Client: My target is a HAD family hydrolase from Bacillota: MNRSVQGIIFDMDNTLLQSHIDFKAMREEIYAFLRAHELIPPLPSIEEHTSSTLIQTAIDTNNMTQALLQELWTIPAKHEYIGMRGAKLEPGVQALLEELAGQLRLTIVTNNSQAAARLALEENGIWSYFDWVVGREQMQQMKPSPSGFLEVLSRFPGLPVSAWVSVGDAWIDGIASAAAGIPFIAYRGDSDLLHKKGVRPLANMTHIRELKTYIQLDGNAAE

My starting design is an 88-residue minibinder: MKYKRLSFRELKDKLREFLEELKNSGTESERAAAEKALEMLDDADDPEELLDAAYYNVFAGNFTDPDLIALIIFIIAQIFALIERERR

The predicted pose of the binder on its target:
């Protein structure tokens, strides 16, 4: 399927960069902090949770203070910084971005802190390709909420929603994208999990360069 | 995301305090990055210039100490909260 696309919203972890974030250790440290401050009830298992769902649950209590919230956020920021240093590009990302730059808007929406995202993108020499990068601090709510996607749309009001596609590996990307009205293209997604979560991607790519087969660039001078 | 509200001056002072400590007691790379970031901070007149100084420090500081990482990332998050507050 070819689409006339003027903007792309990428996820960062395991879509553009091979993430080394220890998500299990991060989730465990977050849970321990929340338990120590009685911000979440004891859970029989945290294996079914993400860091995002644990944090949101704690934010929704009446017991979260501003000081505790600030302290809570340092935990994922630390893990993300450590885990994203030395991260390498997913295969084909550099070449894809070189081909797309200047042709359409390239953007990122990531649940990582902005500092970790910028560090990783700069270390890999791809920061300059992006017209806008939305990190956790710039979102009202993390994915699967659409708020980060809506931030991108508001930044580029001259582009209708229909001019956008999103690319990510996880179900939270697909849910956020659908809620923003933006078609989702999976990259190395877990097809069974995507289906269980109600995510209907346009395609599930195994190599990022396949993205070109699903988009059609405007501005062809031969036309 | 909601963070405790700090003013531009409070954030500039917080970042300066962090950088001065690194200049005095950091590793070689931490001291060098802090010295340059302090020069940038001295000229900073708006929140985005604070952010530039902080990001330079993160990029050039090559931190391995988790406590330093947590503190500078916290400062950056507060600067973003200020930027977002002024944008709205």
């Amino acid at each position: 399927m070819n689409r006339s696309v003027q903007g792309i919203i990428f996820d960062m972890d395991n879509t553009l960069l091979q993430s080394h974030i220890d998500f299990k250790a991060m989730r465990e440290e977050i849970y321990a902090f929340l338990r120590a401050h009685e911000l979440i009830p004891p859970l029989p298992s945290i294996e079914e949770h993400t860091s995002s769902t644990l944090i949101q649950t704690a934010i929704d209590t009446n017991n979260m203070t501003q000081a505790l919230l600030q302290e809570l956020w340092t935990i994922p920021a630390k893990h993300e910084y450590i885990g994203m240093r030395g991260a390498k590009l997913e295969p084909g990302v550099q070449a894809l971005l070189e081909e797309l730059a200047g042709q359409l808007r390239l953007t990122i929406v990531t649940n990582n802190s902005q500092a970790a995202a910028r560090l990783a993108l700069e270390e890999n020499g791809i920061w300059s390709y992006f017209d806008w990068v939305v990190g956790r601090e710039q979102m009202q709510q993390m994915k699967p909420s659409p708020s980060g996607f809506l931030e991108v749309l508001s930044r580029f009001p001259g582009l209708p929603v229909s001019a956008w596609v999103s690319v990510g590996d996880a179900w939270i990307d697909g849910i956020a994208s659908a809620a923003a009205g933006i078609p989702f293209i999976a990259y190395r997604g877990d097809s069974d999990l995507l289906h269980k979560k109600g995510v209907r991607p346009l395609a599930n790519m195994t190599h990022i360069r396949e993205l070109k087969t699903y988009i059609q660039l405007d501005g062809n001078a031969a036309e | 995301m909601k963070y405790k509200r700090l003013s531009f001056r409070e954030l500039k002072d917080k970042l300066r305090e962090f950088l001065e400590e690194l200049k005095n007691s950091g590793t070689e790379s931490e001291r060098a990055a802090a010295e340059k970031a302090l020069e940038m901070l001295d000229d900073a007149d708006d929140p985005e210039e604070l952010l530039d100084a902080a990001y330079y420090n993160v990029f050039a500081g090559n931190f391995t100490d988790p406590d330093l990482i947590a503190l500078i990332i916290f400062i950056i998050a507060q600067i973003f909260a200020l930027i977002e507050r002024e944008r709205r």

Where does it sit?

Consultant: Its third and fourth helices cover a mostly helical target surface that includes Thr74, Ala77, Tyr81, Ala115 and Leu119. Its N-terminal loop reaches the target's Gln66, Gln70 and Trp73. All structures and outcomes here are computed predictions, untested by experiment.

Client: The binder's Ile69 rests against the target's Tyr81. Is Ile69→Leu worse at binding than the starting design?

Consultant: Yes, it is predicted to be worse, with no reliable binding pose. Leucine is similarly sized and hydrophobic, so isoleucine's branching may matter. The starting design remains the current lead.

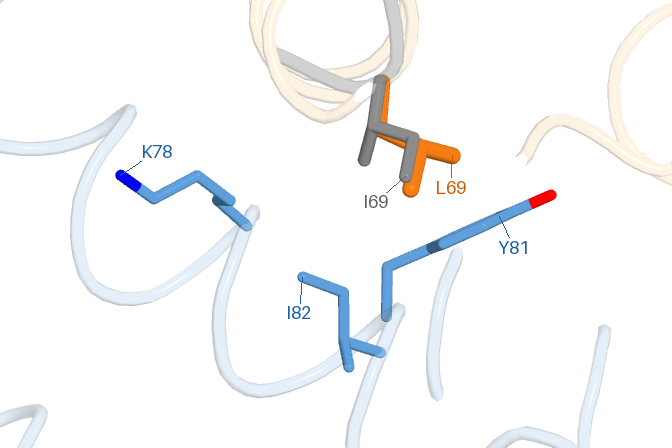
Ile69→Leu overlaid on the earlier pose, with the old side chain gray, the new one orange, and target Lys78, Tyr81 and Ile82 blue. These views use one predicted model apiece and draw its polar contacts as dashes; a bond that most other predictions lack is treated as absent in the text.

Client: Binder Asn62 hydrogen-bonds to target Arg85. Would Asn62→Lys make the binder better?

Consultant: Probably not; predicted binding looks unchanged. Lysine only grazes the target's Tyr81 and Arg85, suggesting that the hydrogen bond contributes little. Asn62 stays.

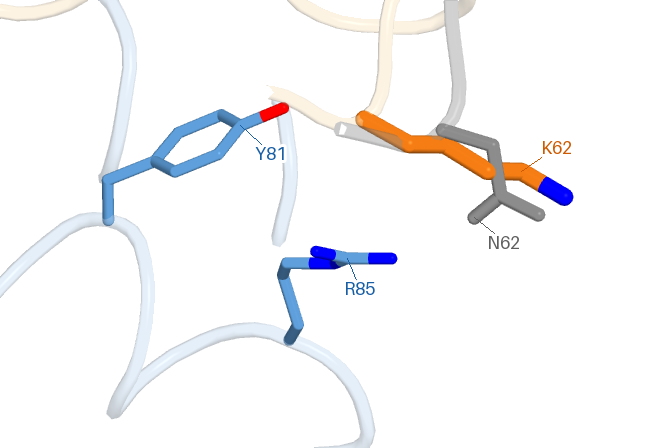
Asn62→Lys beside target Tyr81 and Arg85.

Client: Binder Tyr3 touches target Trp73 and makes a backbone hydrogen bond with Gln66, while binder Tyr55 lies against target Gln114, Ala115 and Arg118. Tell me what Tyr3→Gln + Tyr55→Gln does to affinity.

Consultant: It lowers predicted affinity and leaves the pose uncertain. Losing aromatic packing is a plausible cause, but either mutation could be responsible.

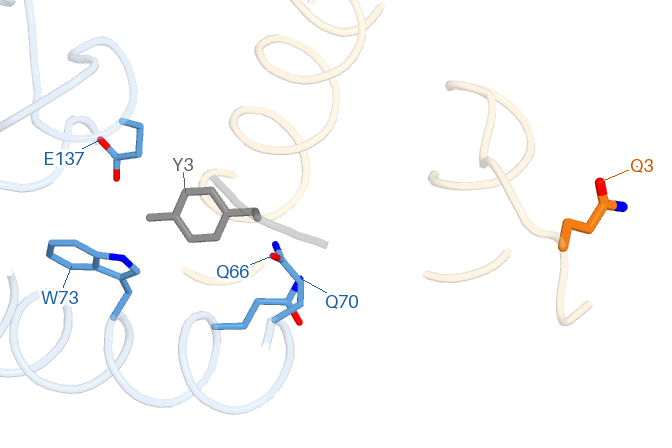
Tyr3→Gln overlaid on the earlier pose, near target Gln66, Gln70, Trp73 and Glu137.

Client: Binder Lys4 contacts target Gln66 and Gln70, and binder Ala77 just brushes target Glu137. Does Lys4→Arg + Ala77→His strengthen or weaken the complex?

Consultant: It is expected to weaken it, and no dependable pose emerges. Histidine may be too bulky there, though its effect cannot be separated from the arginine's.

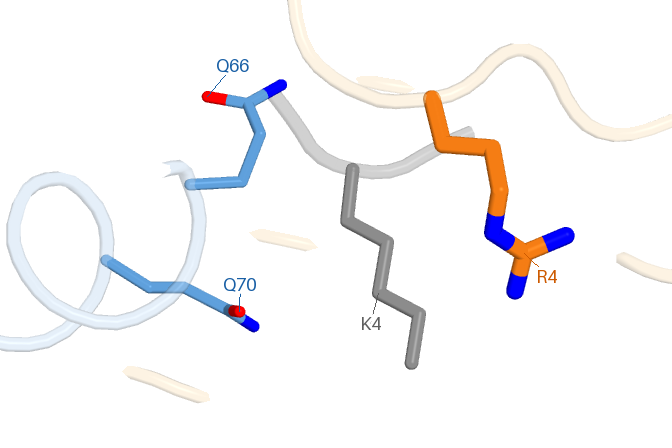
Lys4→Arg beside target Gln66 and Gln70.

Client: Binder Ala70 sits against target Thr74, and binder Tyr55 covers the target patch around Ala115. Is Tyr55→Gln + Ala70→Tyr worse at binding the target than the current lead?

Consultant: Yes, it is modelled as worse, with no clear placement. Tyrosine might crowd the target helix, or losing the ring at 55 might be the cost.

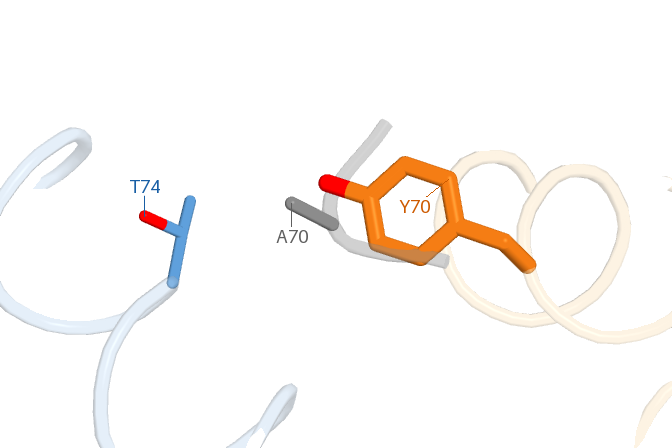
Ala70→Tyr overlaid on the earlier pose, next to target Thr74.

Client: The binder's Pro66 and Ile69 meet the target's Lys78 and Tyr81, respectively. How does Pro66→Tyr + Ile69→Tyr alter recognition?

Consultant: Predicted recognition worsens, and the pose is too uncertain to show new contacts. Two large rings may not fit where the fourth helix begins.

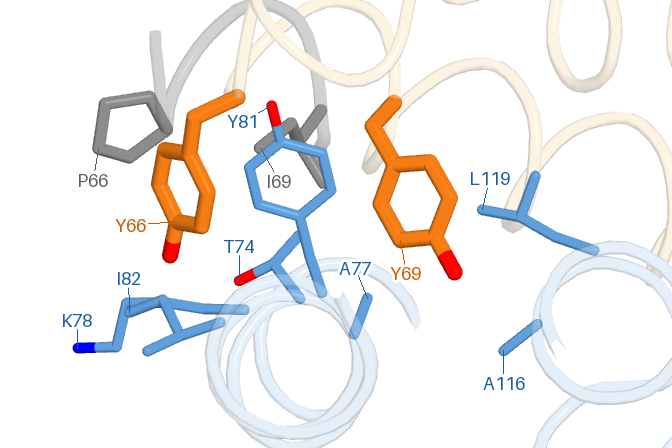
Pro66→Tyr + Ile69→Tyr among target residues including Thr74, Lys78, Tyr81 and Ile82.

Client: Binder Phe59 leans on target Leu119 and Glu122, and binder Ala70 on target Thr74. Is Phe59→Arg + Ala70→Gly worse at binding than the current lead?

Consultant: No, it is predicted to be far better, and it becomes the current lead. Arg59 forms a salt bridge with target Glu122, while Gly70 skims target Thr74, Ala77 and Lys78. The pose shifts: binder Asp67 pairs with target Lys78, binder Phe74 reaches target Trp73, and binder Phe80 trades target Gln138 for Ala115. Charge pairing and a closer approach of the helices may both contribute.

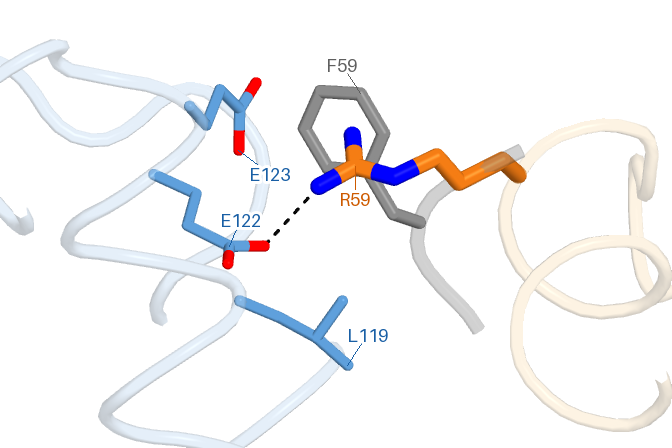
Phe59→Arg beside target Leu119, Glu122 and Glu123.

Client: Binder Glu84 now lies against target Gln138 and hydrogen-bonds to it. Would Glu84→Ser improve the binder?

Consultant: Probably not; it looks far worse in the prediction. Serine keeps no steady target contact, and a backbone hydrogen bond between binder Lys2 and target Gln66 also disappears. Serine is probably too short to span the gap.

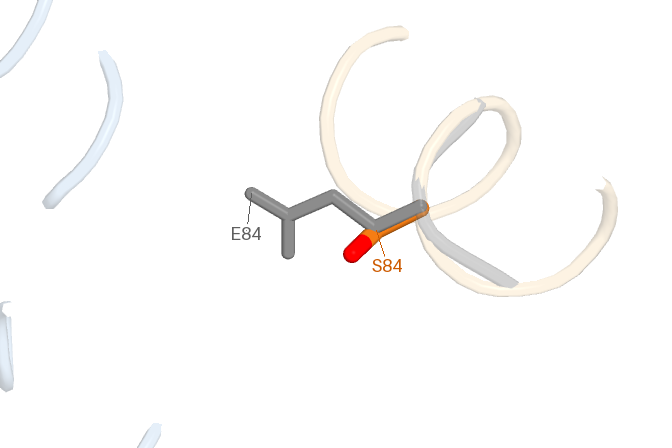
Glu84→Ser with the old binder overlaid on the new pose and no target residue close enough to draw.

Client: Binder Ile73 nestles among target Ala77, Tyr81 and Ala116. Tell me what Ile73→Arg does to affinity.

Consultant: Computed affinity drops sharply, and no convincing pose remains. This largely nonpolar patch probably cannot accommodate a long, charged side chain.

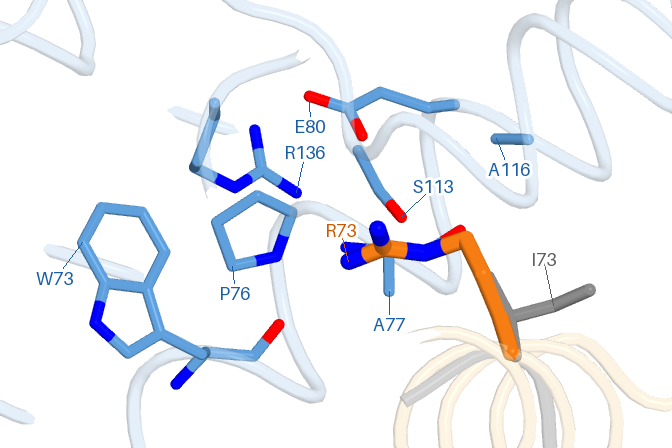
Ile73→Arg overlaid on the earlier pose, among target residues including Trp73, Ala77, Ala116 and Arg136.

Client: In the current lead, Lys4 has a backbone hydrogen bond with target Gln66. Does Lys4→Pro strengthen or weaken the complex?

Consultant: It strengthens the modelled complex and is carried forward. Proline settles against target Leu69, Gln70 and Trp73. Binder Leu6 gains contact with target Gln70, and binder Lys2 switches its backbone hydrogen bond from target Gln66 to Trp73. The ring likely stiffens the loop while offering a compact nonpolar surface.

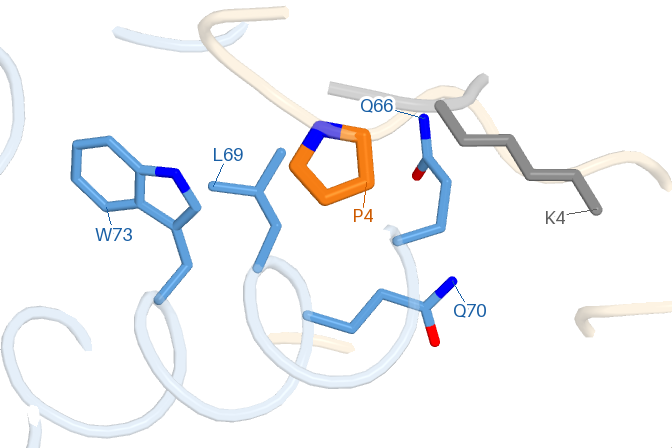
Lys4→Pro with the old binder overlaid on the new pose, near target Gln66, Leu69, Gln70 and Trp73.

Client: Binder Leu6 touches target Gln70, and binder Arg59 pairs with target Glu122. Is Leu6→Glu + Arg59→Val worse at binding the target than the current lead?

Consultant: Yes, it is predicted to be much worse, without a trustworthy pose. Valine cannot form the salt bridge, and glutamate may disturb the loop's packing. Either could explain it.

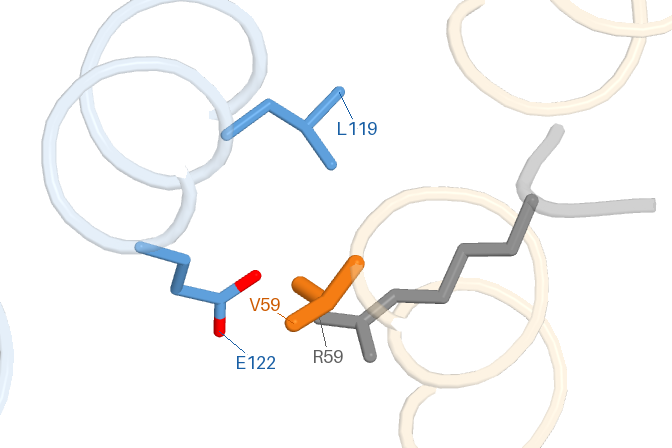
Arg59→Val overlaid on the earlier pose, near target Leu119 and Glu122.

Client: Binder Gly70 lightly touches target Thr74, Ala77 and Lys78, with binder Leu6 still on target Gln70. How does Leu6→Glu + Gly70→Asp alter recognition?

Consultant: Modelled recognition worsens greatly, and the candidate has no settled placement. Aspartate may force bulk and charge into a tight gap, although Leu6→Glu could share the blame.

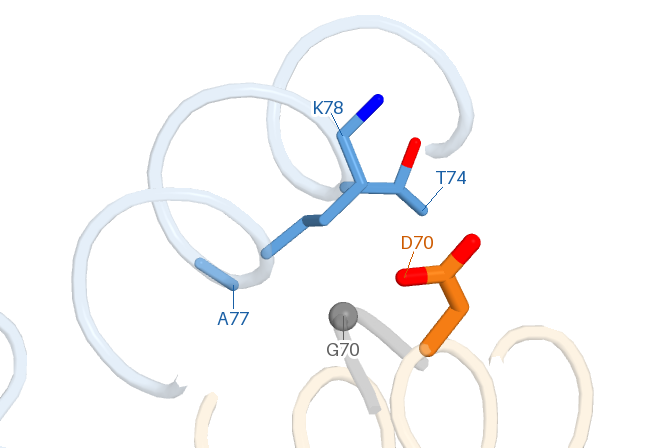
Gly70→Asp beside target Thr74, Ala77 and Lys78.

Client: Binder Phe80 covers target Gln114, Ala115 and Arg118, while binder Ala81 has no consistent target partner. Is Phe80→Tyr + Ala81→Val worse at binding than the current lead?

Consultant: Yes, predicted binding is worse, even though Tyr80 keeps those contacts and hydrogen-bonds to target Arg118, and Val81 touches target Glu137. Hydrogen bonds from binder Tyr55 to target Arg118 and from binder Glu84 to target Gln114 are lost. Binder Arg59 also ends up near the like-charged Arg118. The new contacts may displace more useful ones.

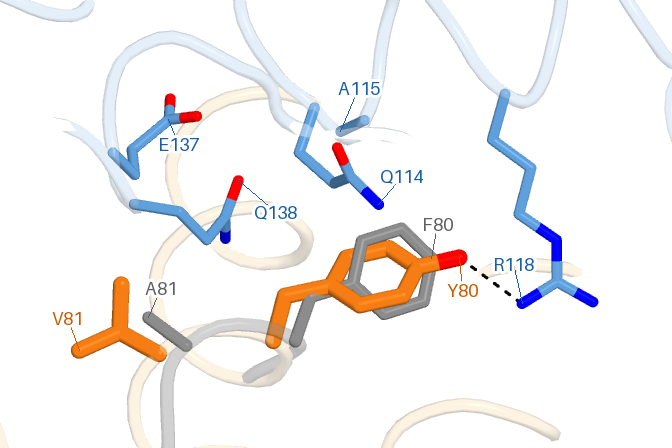
Phe80→Tyr + Ala81→Val near target Gln114, Ala115, Arg118, Glu137 and Gln138.

Client: Binder Gly70 still just grazes target Thr74, Ala77 and Lys78. Would Gly70→Ala, restoring the starting residue, make the binder better?

Consultant: Probably not; the prediction is far worse, with no reliable pose. This isolates glycine's importance in the current lead. Alanine fits the starting pose, but the shifted one apparently leaves no room for even a methyl group.

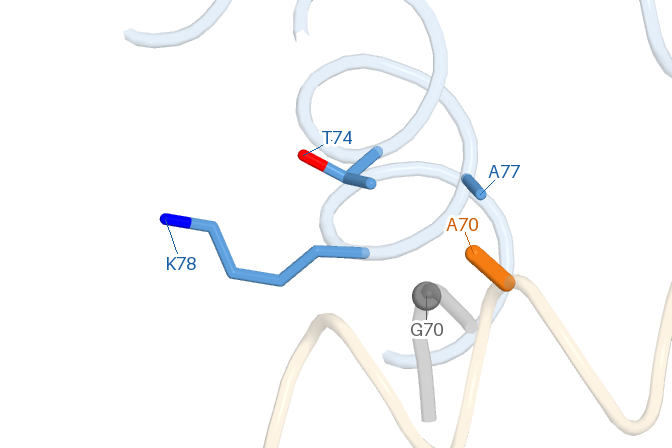
Gly70→Ala beside target Thr74, Ala77 and Lys78.

Client: The binder's Ala77 now rests on target Glu137. Tell me what Ala77→Gly does to affinity.

Consultant: It raises predicted affinity, and this candidate becomes the current lead. Glycine only brushes target Ala115 and Glu137. Binder Lys2 loses its backbone hydrogen bond with target Trp73, and binder Ile69 loses touch with target Ile82, so the contacts do not explain the gain. Less bulk may let the helix seat more comfortably.

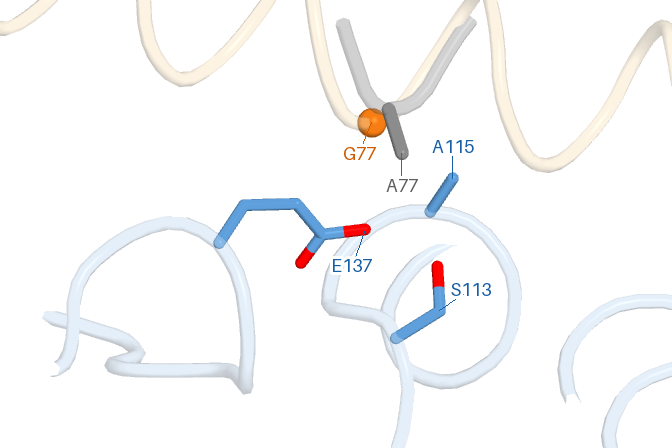
Ala77→Gly near target Ser113, Ala115 and Glu137.

Client: Binder Pro4 sits against target Leu69, Gln70 and Trp73. Does Pro4→Met strengthen or weaken the complex?

Consultant: It greatly weakens the predicted complex, so proline stays. Methionine touches target Gln66 instead, and the binder's Leu6 and Pro66 lose their contacts with target Gln70 and Lys78. New packing elsewhere, such as binder Val58 on target Tyr81, does not compensate. A flexible residue probably cannot hold the loop as proline does.

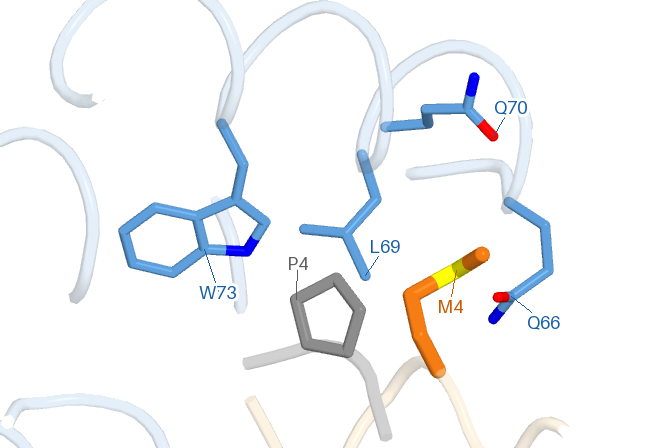
Pro4→Met near target Gln66, Leu69, Gln70 and Trp73.

Client: Which candidate is best overall?

Consultant: The one carrying Lys4→Pro + Phe59→Arg + Ala70→Gly + Ala77→Gly. It is predicted to bind far better than the starting design, with a confidently modelled interface. Its sequence is: MKYPRLSFRELKDKLREFLEELKNSGTESERAAAEKALEMLDDADDPEELLDAAYYNVRAGNFTDPDLIGLIIFIIGQIFALIERERR

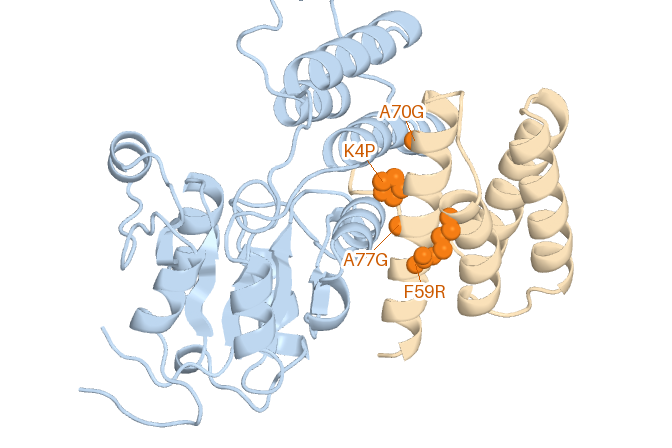
The final complex, with the target pale blue, the binder pale orange, and side chains that differ from the start as orange spheres.

Client: What does this target want from a binder?

Consultant: The predictions favor a fourth helix that combines hydrophobic contacts with very small neighbours. Binder Ile69 and Ile73 cover the area around target Tyr81, binder Phe74 meets target Trp73, and binder Phe80 meets target Ala115. Glycine is preferred to alanine at binder positions 70 and 77, despite its usual cost to helix stability.

Around that core, they favor a rigid proline at binder position 4 against target Leu69 and Trp73, and a long polar side chain, glutamate, at 84 to reach target Gln114 and Gln138. The best candidate also places binder Tyr55 by target Arg118 and pairs binder Arg59 with target Glu122, though neither position is tested alone.

They disfavor arginine at binder position 73, serine at 84, methionine at 4 and, in the starting design, even leucine at 69. They also caution against adding a hydrogen bond around target Arg118 at the expense of those already there.